The target was the bacterial ferritin-like metal-binding protein YciE.

Target sequence: MAAKTMQDLLIEDLRDIYHAEKQIAKALPKMAKAAKSDQLRQAFEAHLEQTNGQIERLQQIFEELDTRARGKHCDAMEGLISEAQEILEMGLAPEVQDAALIAAAQKVEHYEIASYGTLHAYATACGLDRVAQLLDETLQEEKDTDTLLNKLAIGDVNKKALAAGGKKAA

Starting binder sequence: GEERRLRRIRKEIDEFKDDLQIKYNIFKSNVKKILEEAEKTGMSPETAEELLKEKYKRFLKHADDEVIDFKEDIEAIL

Co-folded model of the target and the binder:
Amino acid sequence: MAAKTMQDLLIEDLRDIYHAEKQIAKALPKMAKAAKSDQLRQAFEAHLEQTNGQIERLQQIFEELDTRARGKHCDAMEGLISEAQEILEMGLAPEVQDAALIAAAQKVEHYEIASYGTLHAYATACGLDRVAQLLDETLQEEKDTDTLLNKLAIGDVNKKALAAGGKKAA
Amino acid sequence: GEERRLRRIRKEIDEFKDDLQIKYNIFKSNVKKILEEAEKTGMSPETAEELLKEKYKRFLKHADDEVIDFKEDIEAIL
């Protein structure tokens, strides 16, 4: 058989991120439940809804490619989610745990930003305009989520964590 | 050995269950969105029914894809 092509690589990486999105969808309810800040909880709940839409969008992409929507185990995302689970077991003060959860969530977002950016570039290079458009929609959603989480951390959560979970005598 | 194959089968069963649950959760979310939009906009019952039927059809298709994947993955182990 001929060597694998750029489109084969695109499909392999689509299968990888499809599995990653399913892992994220499983993790977000747990993170939302663990969040002490109402704003953080709501951010995780809203992102679950976005993730569900992103899974559906990947299904559309597989249809465009005449390929069954099948995941390929994503080791990178498994590791990132495992680290997020470890945070829940550290015994941190609730406000400090919120700060750590944002950090874990932003690592997930940056994996997705890198992945969708690459997928968009591959689809564009392959001349798959509709596929590239769909991938760009998800890429922008992930960038917006990262921006939201960063604002929440810097503007509120990290300050509360310092005040509550690690006060040192002056 | 046979113990390694049993561990692989258990892993595949767990993934299948998780994947189906995700598909079902997406379907439930879509149903909720359609019903909320219908109430907000005064959408006709016929239009709402068509949207719901389309989401149900897509749910069944993707659940069937998971069944096919599971069957293939188990057969590869056996």

All structures and binding effects described here were computed, and none was measured.

## Design 1: position 15

The starting binder served as the first baseline. The edit put methionine in place of Glu15, a residue in the binder's first helix that only grazed the target's His19 and His73. It was predicted to impair binding and was dropped. Met15 kept just a faint contact with His19. Such marginal contacts do not readily explain the loss.

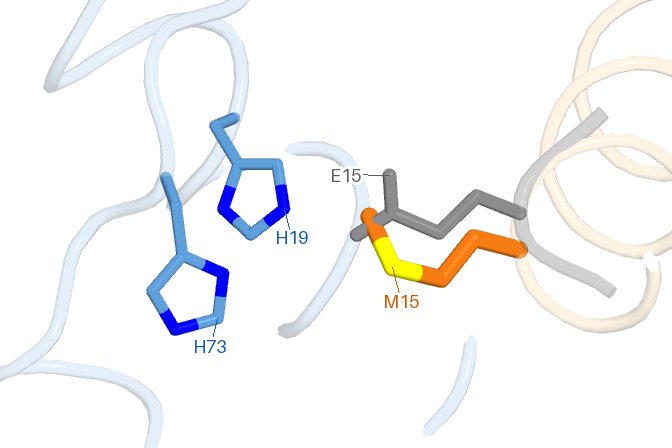
Methionine in place of Glu15 near target His19 and His73, with the old side chain in gray, the new one in orange and target residues in blue. Dashes in these pictures mark polar contacts in a single prediction; only those that persist from model to model count as bonds in the text.

## Design 2: position 26

Aspartate was introduced in place of Ile26, which lay in the first helix against the target's Asn52, Ile55 and Glu56. The modelled interface deteriorated severely, and the baseline was retained. The binder could no longer be placed on the target with confidence. The likely cause was that a short, charged side chain could not reproduce isoleucine's nonpolar packing and would bring negative charge close to Glu56.

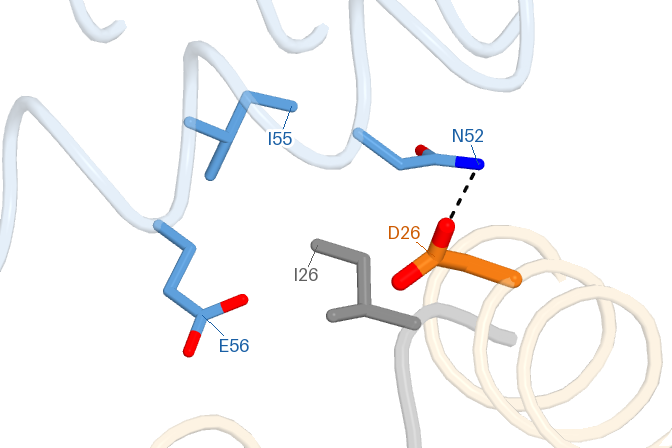
Aspartate in place of Ile26, with target Asn52, Ile55 and Glu56.

## Design 3: position 66

This design carried leucine in place of Glu66, a second-helix residue that formed a salt bridge with the target's Lys22. The edit was predicted to be damaging and was discarded. Leu66 made no consistent contact with the target. It had apparently given up the attraction to the lysine's positive charge without finding a hydrophobic partner in return.

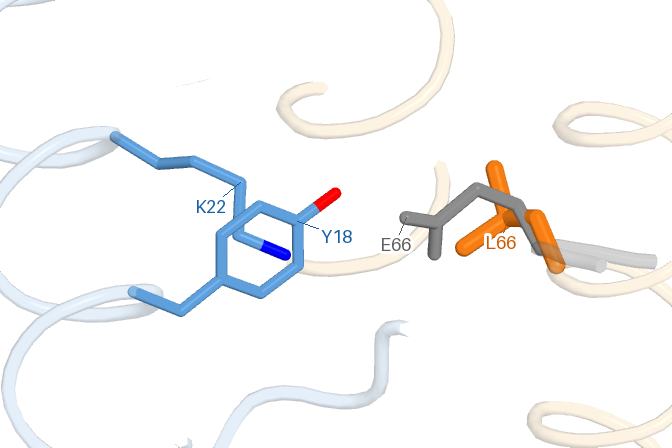
Leucine in place of Glu66, with target Tyr18 and Lys22.

## Design 4: position 68

Leucine was tested in place of the binder's Ile68, which rested against the target's Arg68 from the second helix. The edit was predicted to be tolerated, and the baseline stood. Leu68 packed against the same arginine, suggesting that this contact did not depend on where the nonpolar side chain branched.

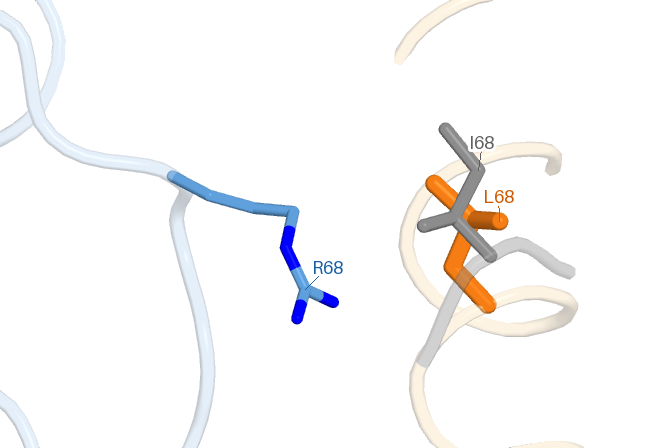
Leucine in place of binder Ile68, with target Arg68.

## Design 5: position 69

Proline was put in place of Asp69. This second-helix residue formed a salt bridge with Arg68 and packed against Arg70, both in a loop of the target. Predicted binding was impaired, so Asp69 stayed. Pro69 still lay against Arg70, but the bridge to Arg68 disappeared, as did the one from the binder's Glu72 to that arginine. Proline has no polar side-chain group and no backbone hydrogen to donate, so it probably both removed a partner for Arg68 and distorted the helix.

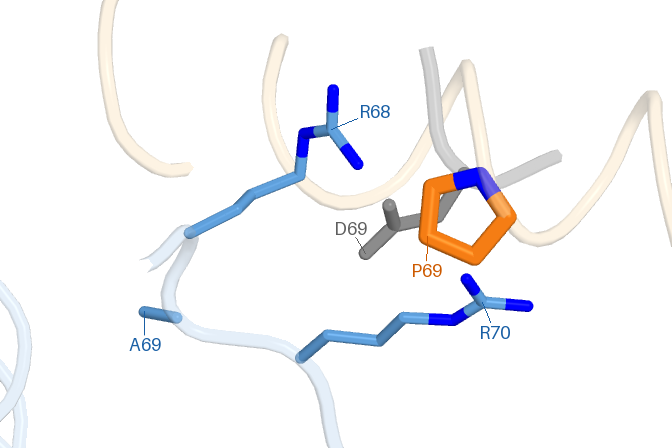
Proline in place of Asp69, with target Arg68, Ala69 and Arg70.

## Design 6: position 19

The edit was asparagine in place of Asp19, a first-helix residue that both packed against the target's Lys22 and formed a salt bridge with it. The modelled interface was about as good as before, and the edit was not adopted. Asn19 lost the bridge but preserved the packing. Because the two side chains are nearly the same size, the result suggested that fit mattered more here than charge.

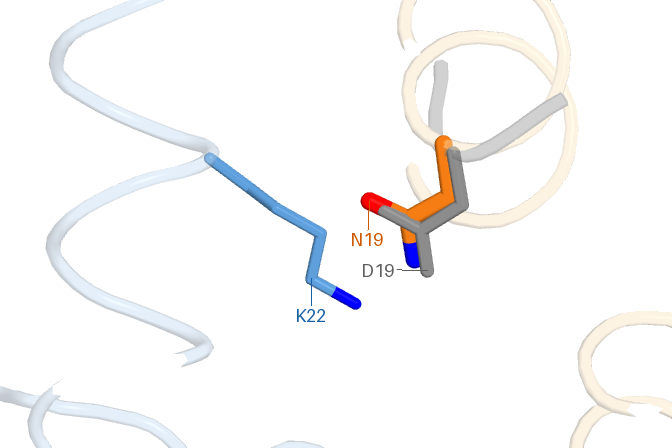
Asparagine in place of Asp19, with target Lys22.

## Design 7: position 33

Arginine was introduced in place of Lys33, which formed a salt bridge from the first helix to the target's Glu49. Binding was predicted to be essentially unchanged, leaving the baseline in place. Arg33 remained positively charged but held no stable contact with the target. The original bridge therefore seemed to contribute little, as is common for ion pairs exposed to water.

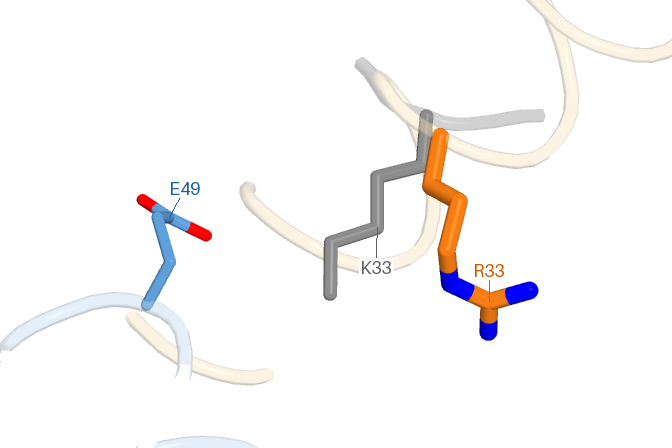
Arginine in place of Lys33, with target Glu49.

## Design 8: position 30

This design had glutamine in place of Asn30, a first-helix residue hydrogen-bonded to the target's Glu56. The modelled interface deteriorated, and the edit was set aside. Gln30 only brushed Glu56, and the binder's Ile26 also lost its packing against that residue. The additional methylene group probably carried the amide out of hydrogen-bonding position and unsettled the contact one helical turn away.

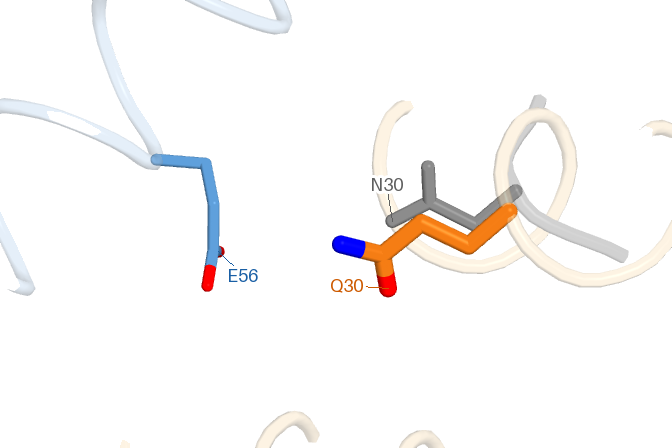
Glutamine in place of Asn30, with target Glu56.

## Design 9: position 58

Phenylalanine was tested in place of Arg58, which formed a salt bridge from the second helix to the target's Glu63. The edit was predicted to be neutral and was not carried forward. Phe58 packed against Glu56, Gln59, Gln60 and Glu63. Elsewhere on the binder, Lys23 came to rest against Gln59, Lys61 packed against Glu63, and His62 formed a hydrogen bond with Glu63. The broader contact brought no predicted benefit, perhaps because this polar surface offered an aromatic ring little hydrophobic burial.

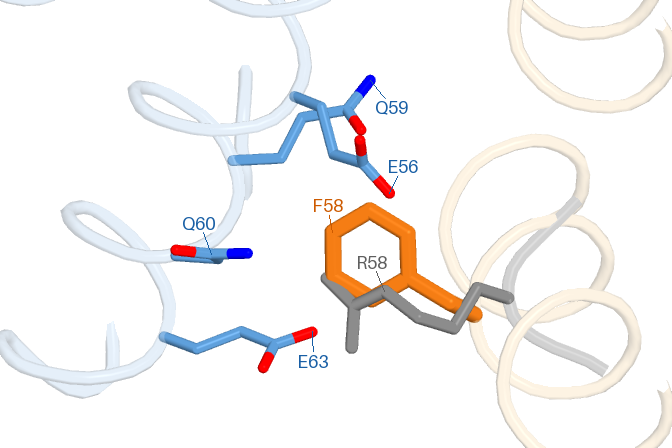
Phenylalanine in place of Arg58, with target Glu56, Gln59, Gln60 and Glu63.

## Design 10: position 65

Tyrosine was put in place of Asp65, a second-helix residue that packed against the target's Arg68 without forming a salt bridge. The edit was predicted to improve binding, and this design became the baseline. Tyr65 packed against both Arg68 and Ala69 of the target loop. The binder's Lys61 gained a salt bridge with Glu63, while its Lys23 lost a hydrogen bond to Tyr18. The ring plausibly covered the loop better than aspartate had, and aromatic side chains generally associate well with arginine.

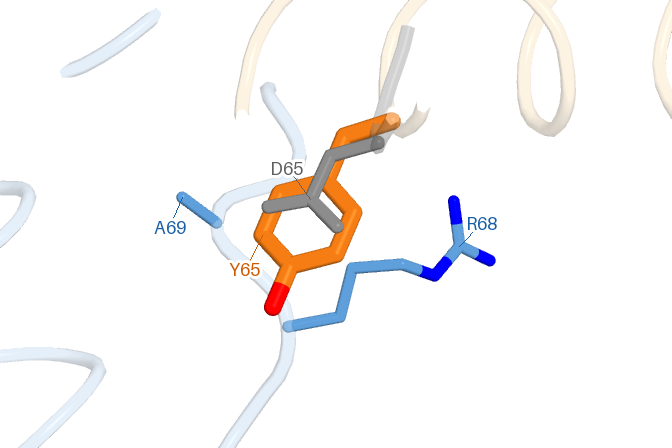
Tyrosine in place of Asp65, with target Arg68 and Ala69.

## Design 11: position 72

Phenylalanine was introduced in place of Glu72, which lay late in the second helix and formed salt bridges with the target's Arg68 and Arg70. The edit was predicted to be damaging, and the Tyr65 baseline was kept. Phe72 had no lasting contact with the target. Nearby arginines were evidently not enough to make an aromatic residue useful, and this position appeared to rely on charge pairing.

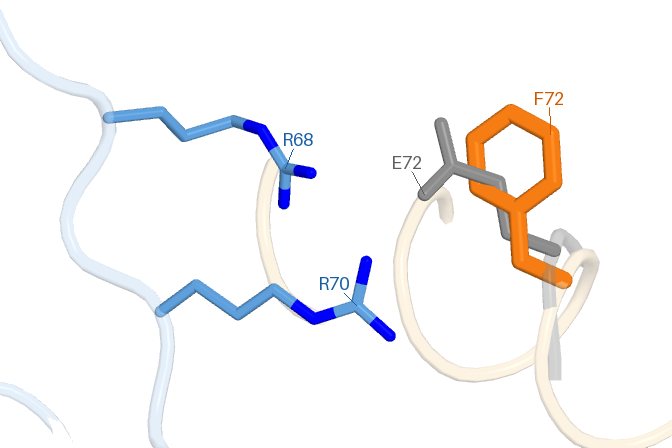
Phenylalanine in place of Glu72, with target Arg68 and Arg70.

## Design 12: position 68

Leucine in place of Ile68 was tested again, now alongside Tyr65. In this baseline the isoleucine made only slight contact with the target's Arg68. Predicted binding hardly changed, and Ile68 was retained. Leu68 packed more fully against the arginine, but the lack of benefit suggested that the exact fit here was of minor importance.

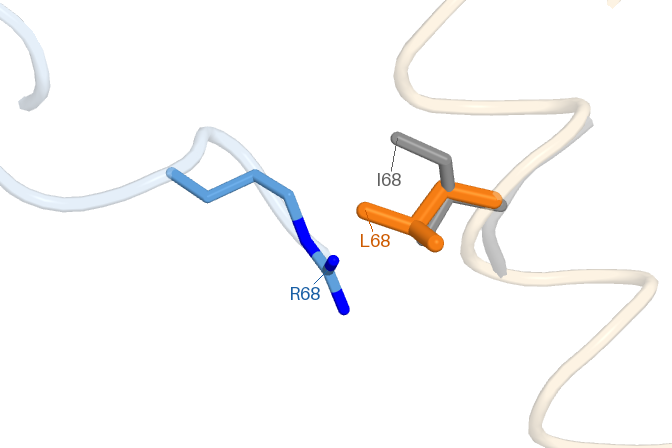
Leucine in place of binder Ile68 in the Tyr65 design, with target Arg68.

## Design 13: position 11

The edit was arginine in place of Lys11, a first-helix residue with no consistent target contact. It was predicted to be tolerated, and the baseline did not change. Arg11 likewise failed to engage the target. Exchanging one positive side chain for another outside the contact area presumably left the interface undisturbed.

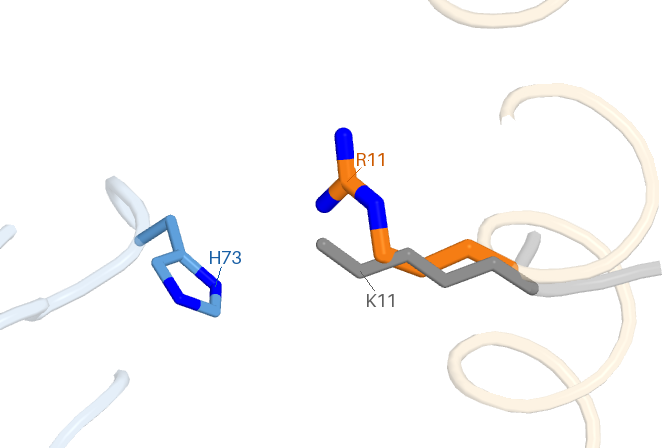
Arginine in place of Lys11, with target His73.

## Design 14: position 66

This design carried tyrosine in place of Glu66, which still formed its salt bridge with the target's Lys22. The edit was predicted to impair binding greatly and was rejected. Tyr66 packed against Lys22 and formed a hydrogen bond with Tyr18. The binder's Lys23 left the vicinity of the like-charged Lys22 and bonded to Gln59, while its Lys55 lost a salt bridge with Glu56. Together with the leucine result, this pointed to a need for negative charge at position 66. The bulky ring may have added to the cost by displacing its neighbours.

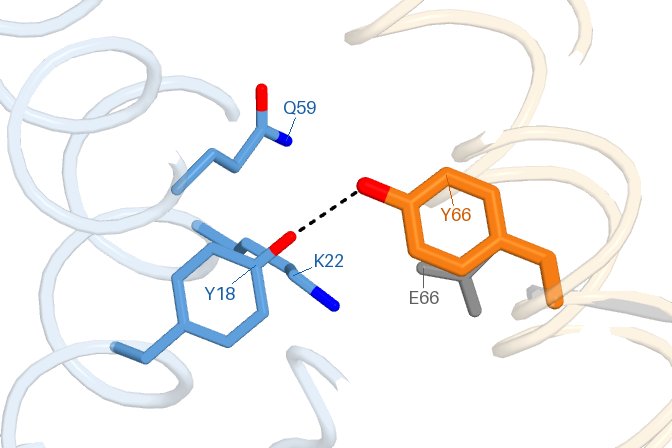
Tyrosine in place of Glu66, with target Tyr18, Lys22 and Gln59.

## Design 15: position 58

Glutamate was put in place of Arg58, reversing the charge of a residue that paired with the target's Glu63. The modelled interface was roughly as favorable as the baseline's, and Arg58 stayed. Glu58 sat near the similarly charged Glu63, and the binder's Lys23 regained its hydrogen bond to Tyr18. With positive, negative and aromatic side chains all accepted, position 58 seemed to have little influence. The binder's Lys61, paired with Glu63 since Design 10, may also have cushioned the reversal.

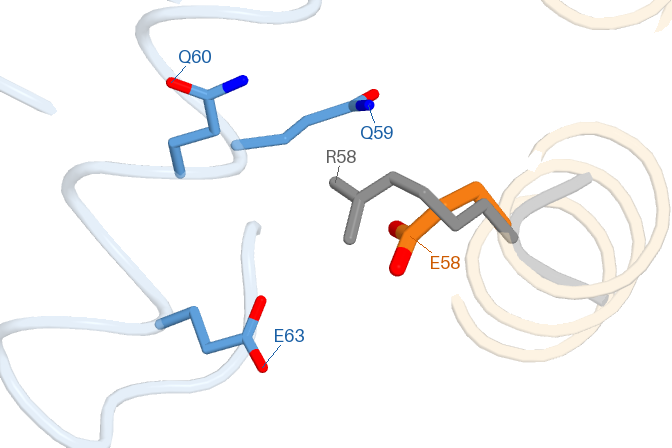
Glutamate in place of Arg58, with target Gln59, Gln60 and Glu63.

## Design 16: position 19

Serine was tested in place of Asp19, which retained its packing and salt bridge with the target's Lys22. The modelled interface deteriorated, and the edit was dropped. Ser19 formed a hydrogen bond with Lys22 but no longer packed against it, and the binder's Ile22 gained a contact with the target's Ala25. Since uncharged asparagine had been tolerated, the loss more likely reflected serine's small size than the missing charge.

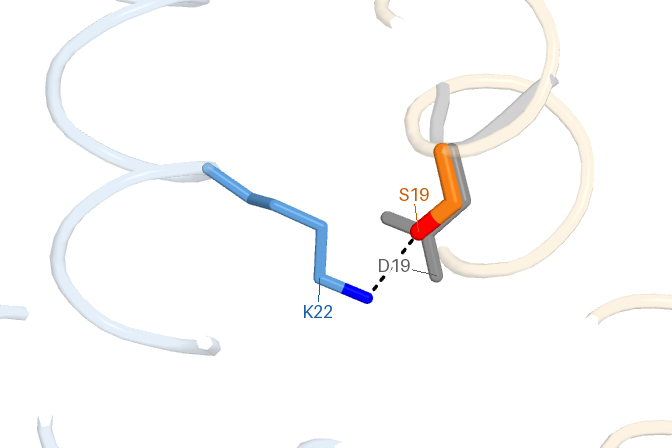
Serine in place of Asp19, with target Lys22.

## Design 17: position 69

Asparagine was introduced in place of Asp69, which in this baseline formed salt bridges with the target's Arg68 and Arg70 and packed against Arg70. The edit was predicted to be advantageous and was kept. Asn69 formed hydrogen bonds with Arg68 and with the backbone of the target's Ala69, and it still packed against Arg70. The binder's Tyr65 lost its contact with Ala69. An amide can donate as well as accept hydrogen bonds, which probably suited the loop better than aspartate's charge did. Unlike proline, it also preserved a polar partner for Arg68.

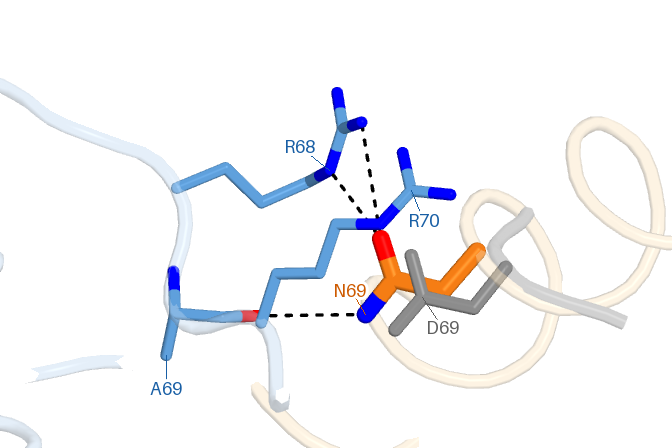
Asparagine in place of Asp69, with target Arg68, Ala69 and Arg70.

## Final design and target preferences

Design 17 was the best overall, combining tyrosine in place of Asp65 with asparagine in place of Asp69. It was predicted to bind far better than the starting binder, and its interface was modelled with confidence.

Final binder sequence: GEERRLRRIRKEIDEFKDDLQIKYNIFKSNVKKILEEAEKTGMSPETAEELLKEKYKRFLKHADYEVINFKEDIEAIL

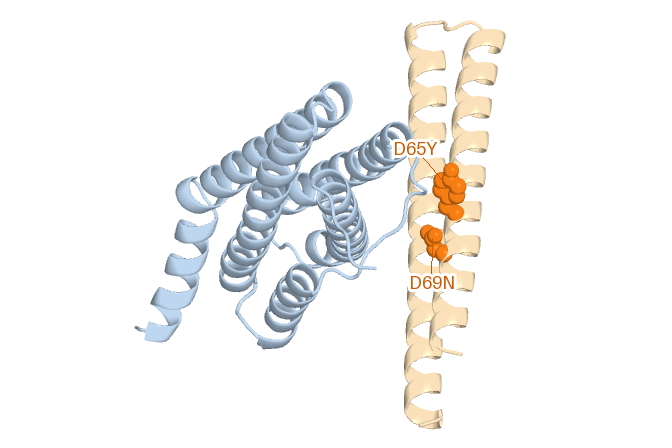
The final complex, with the target in pale blue, the binder in pale orange and the side chains that differ from the start as orange spheres.

On the binder's first helix, the predictions favored nonpolar isoleucine at position 26, against the target's Asn52, Ile55 and Glu56, supported by the short amide of Asn30. Around the target's Lys22, they favored glutamate at binder position 66 and a side chain large enough to pack, aspartate or asparagine, at position 19. Glutamate was also preferred to methionine at position 15, for unclear reasons.

Both predicted gains came where the second helix met the target loop from Arg68 to Arg70. This loop favored an aromatic ring at binder position 65, a neutral hydrogen-bonding amide at 69 and a negative charge at 72. Positions 11, 33, 58 and 68 accepted the alternatives tried without benefit.

The predictions argued most strongly against aspartate at position 26 and tyrosine at 66. They also disfavored leucine at 66, phenylalanine at 72, proline at 69, a smaller side chain at 19 and a longer one at 30.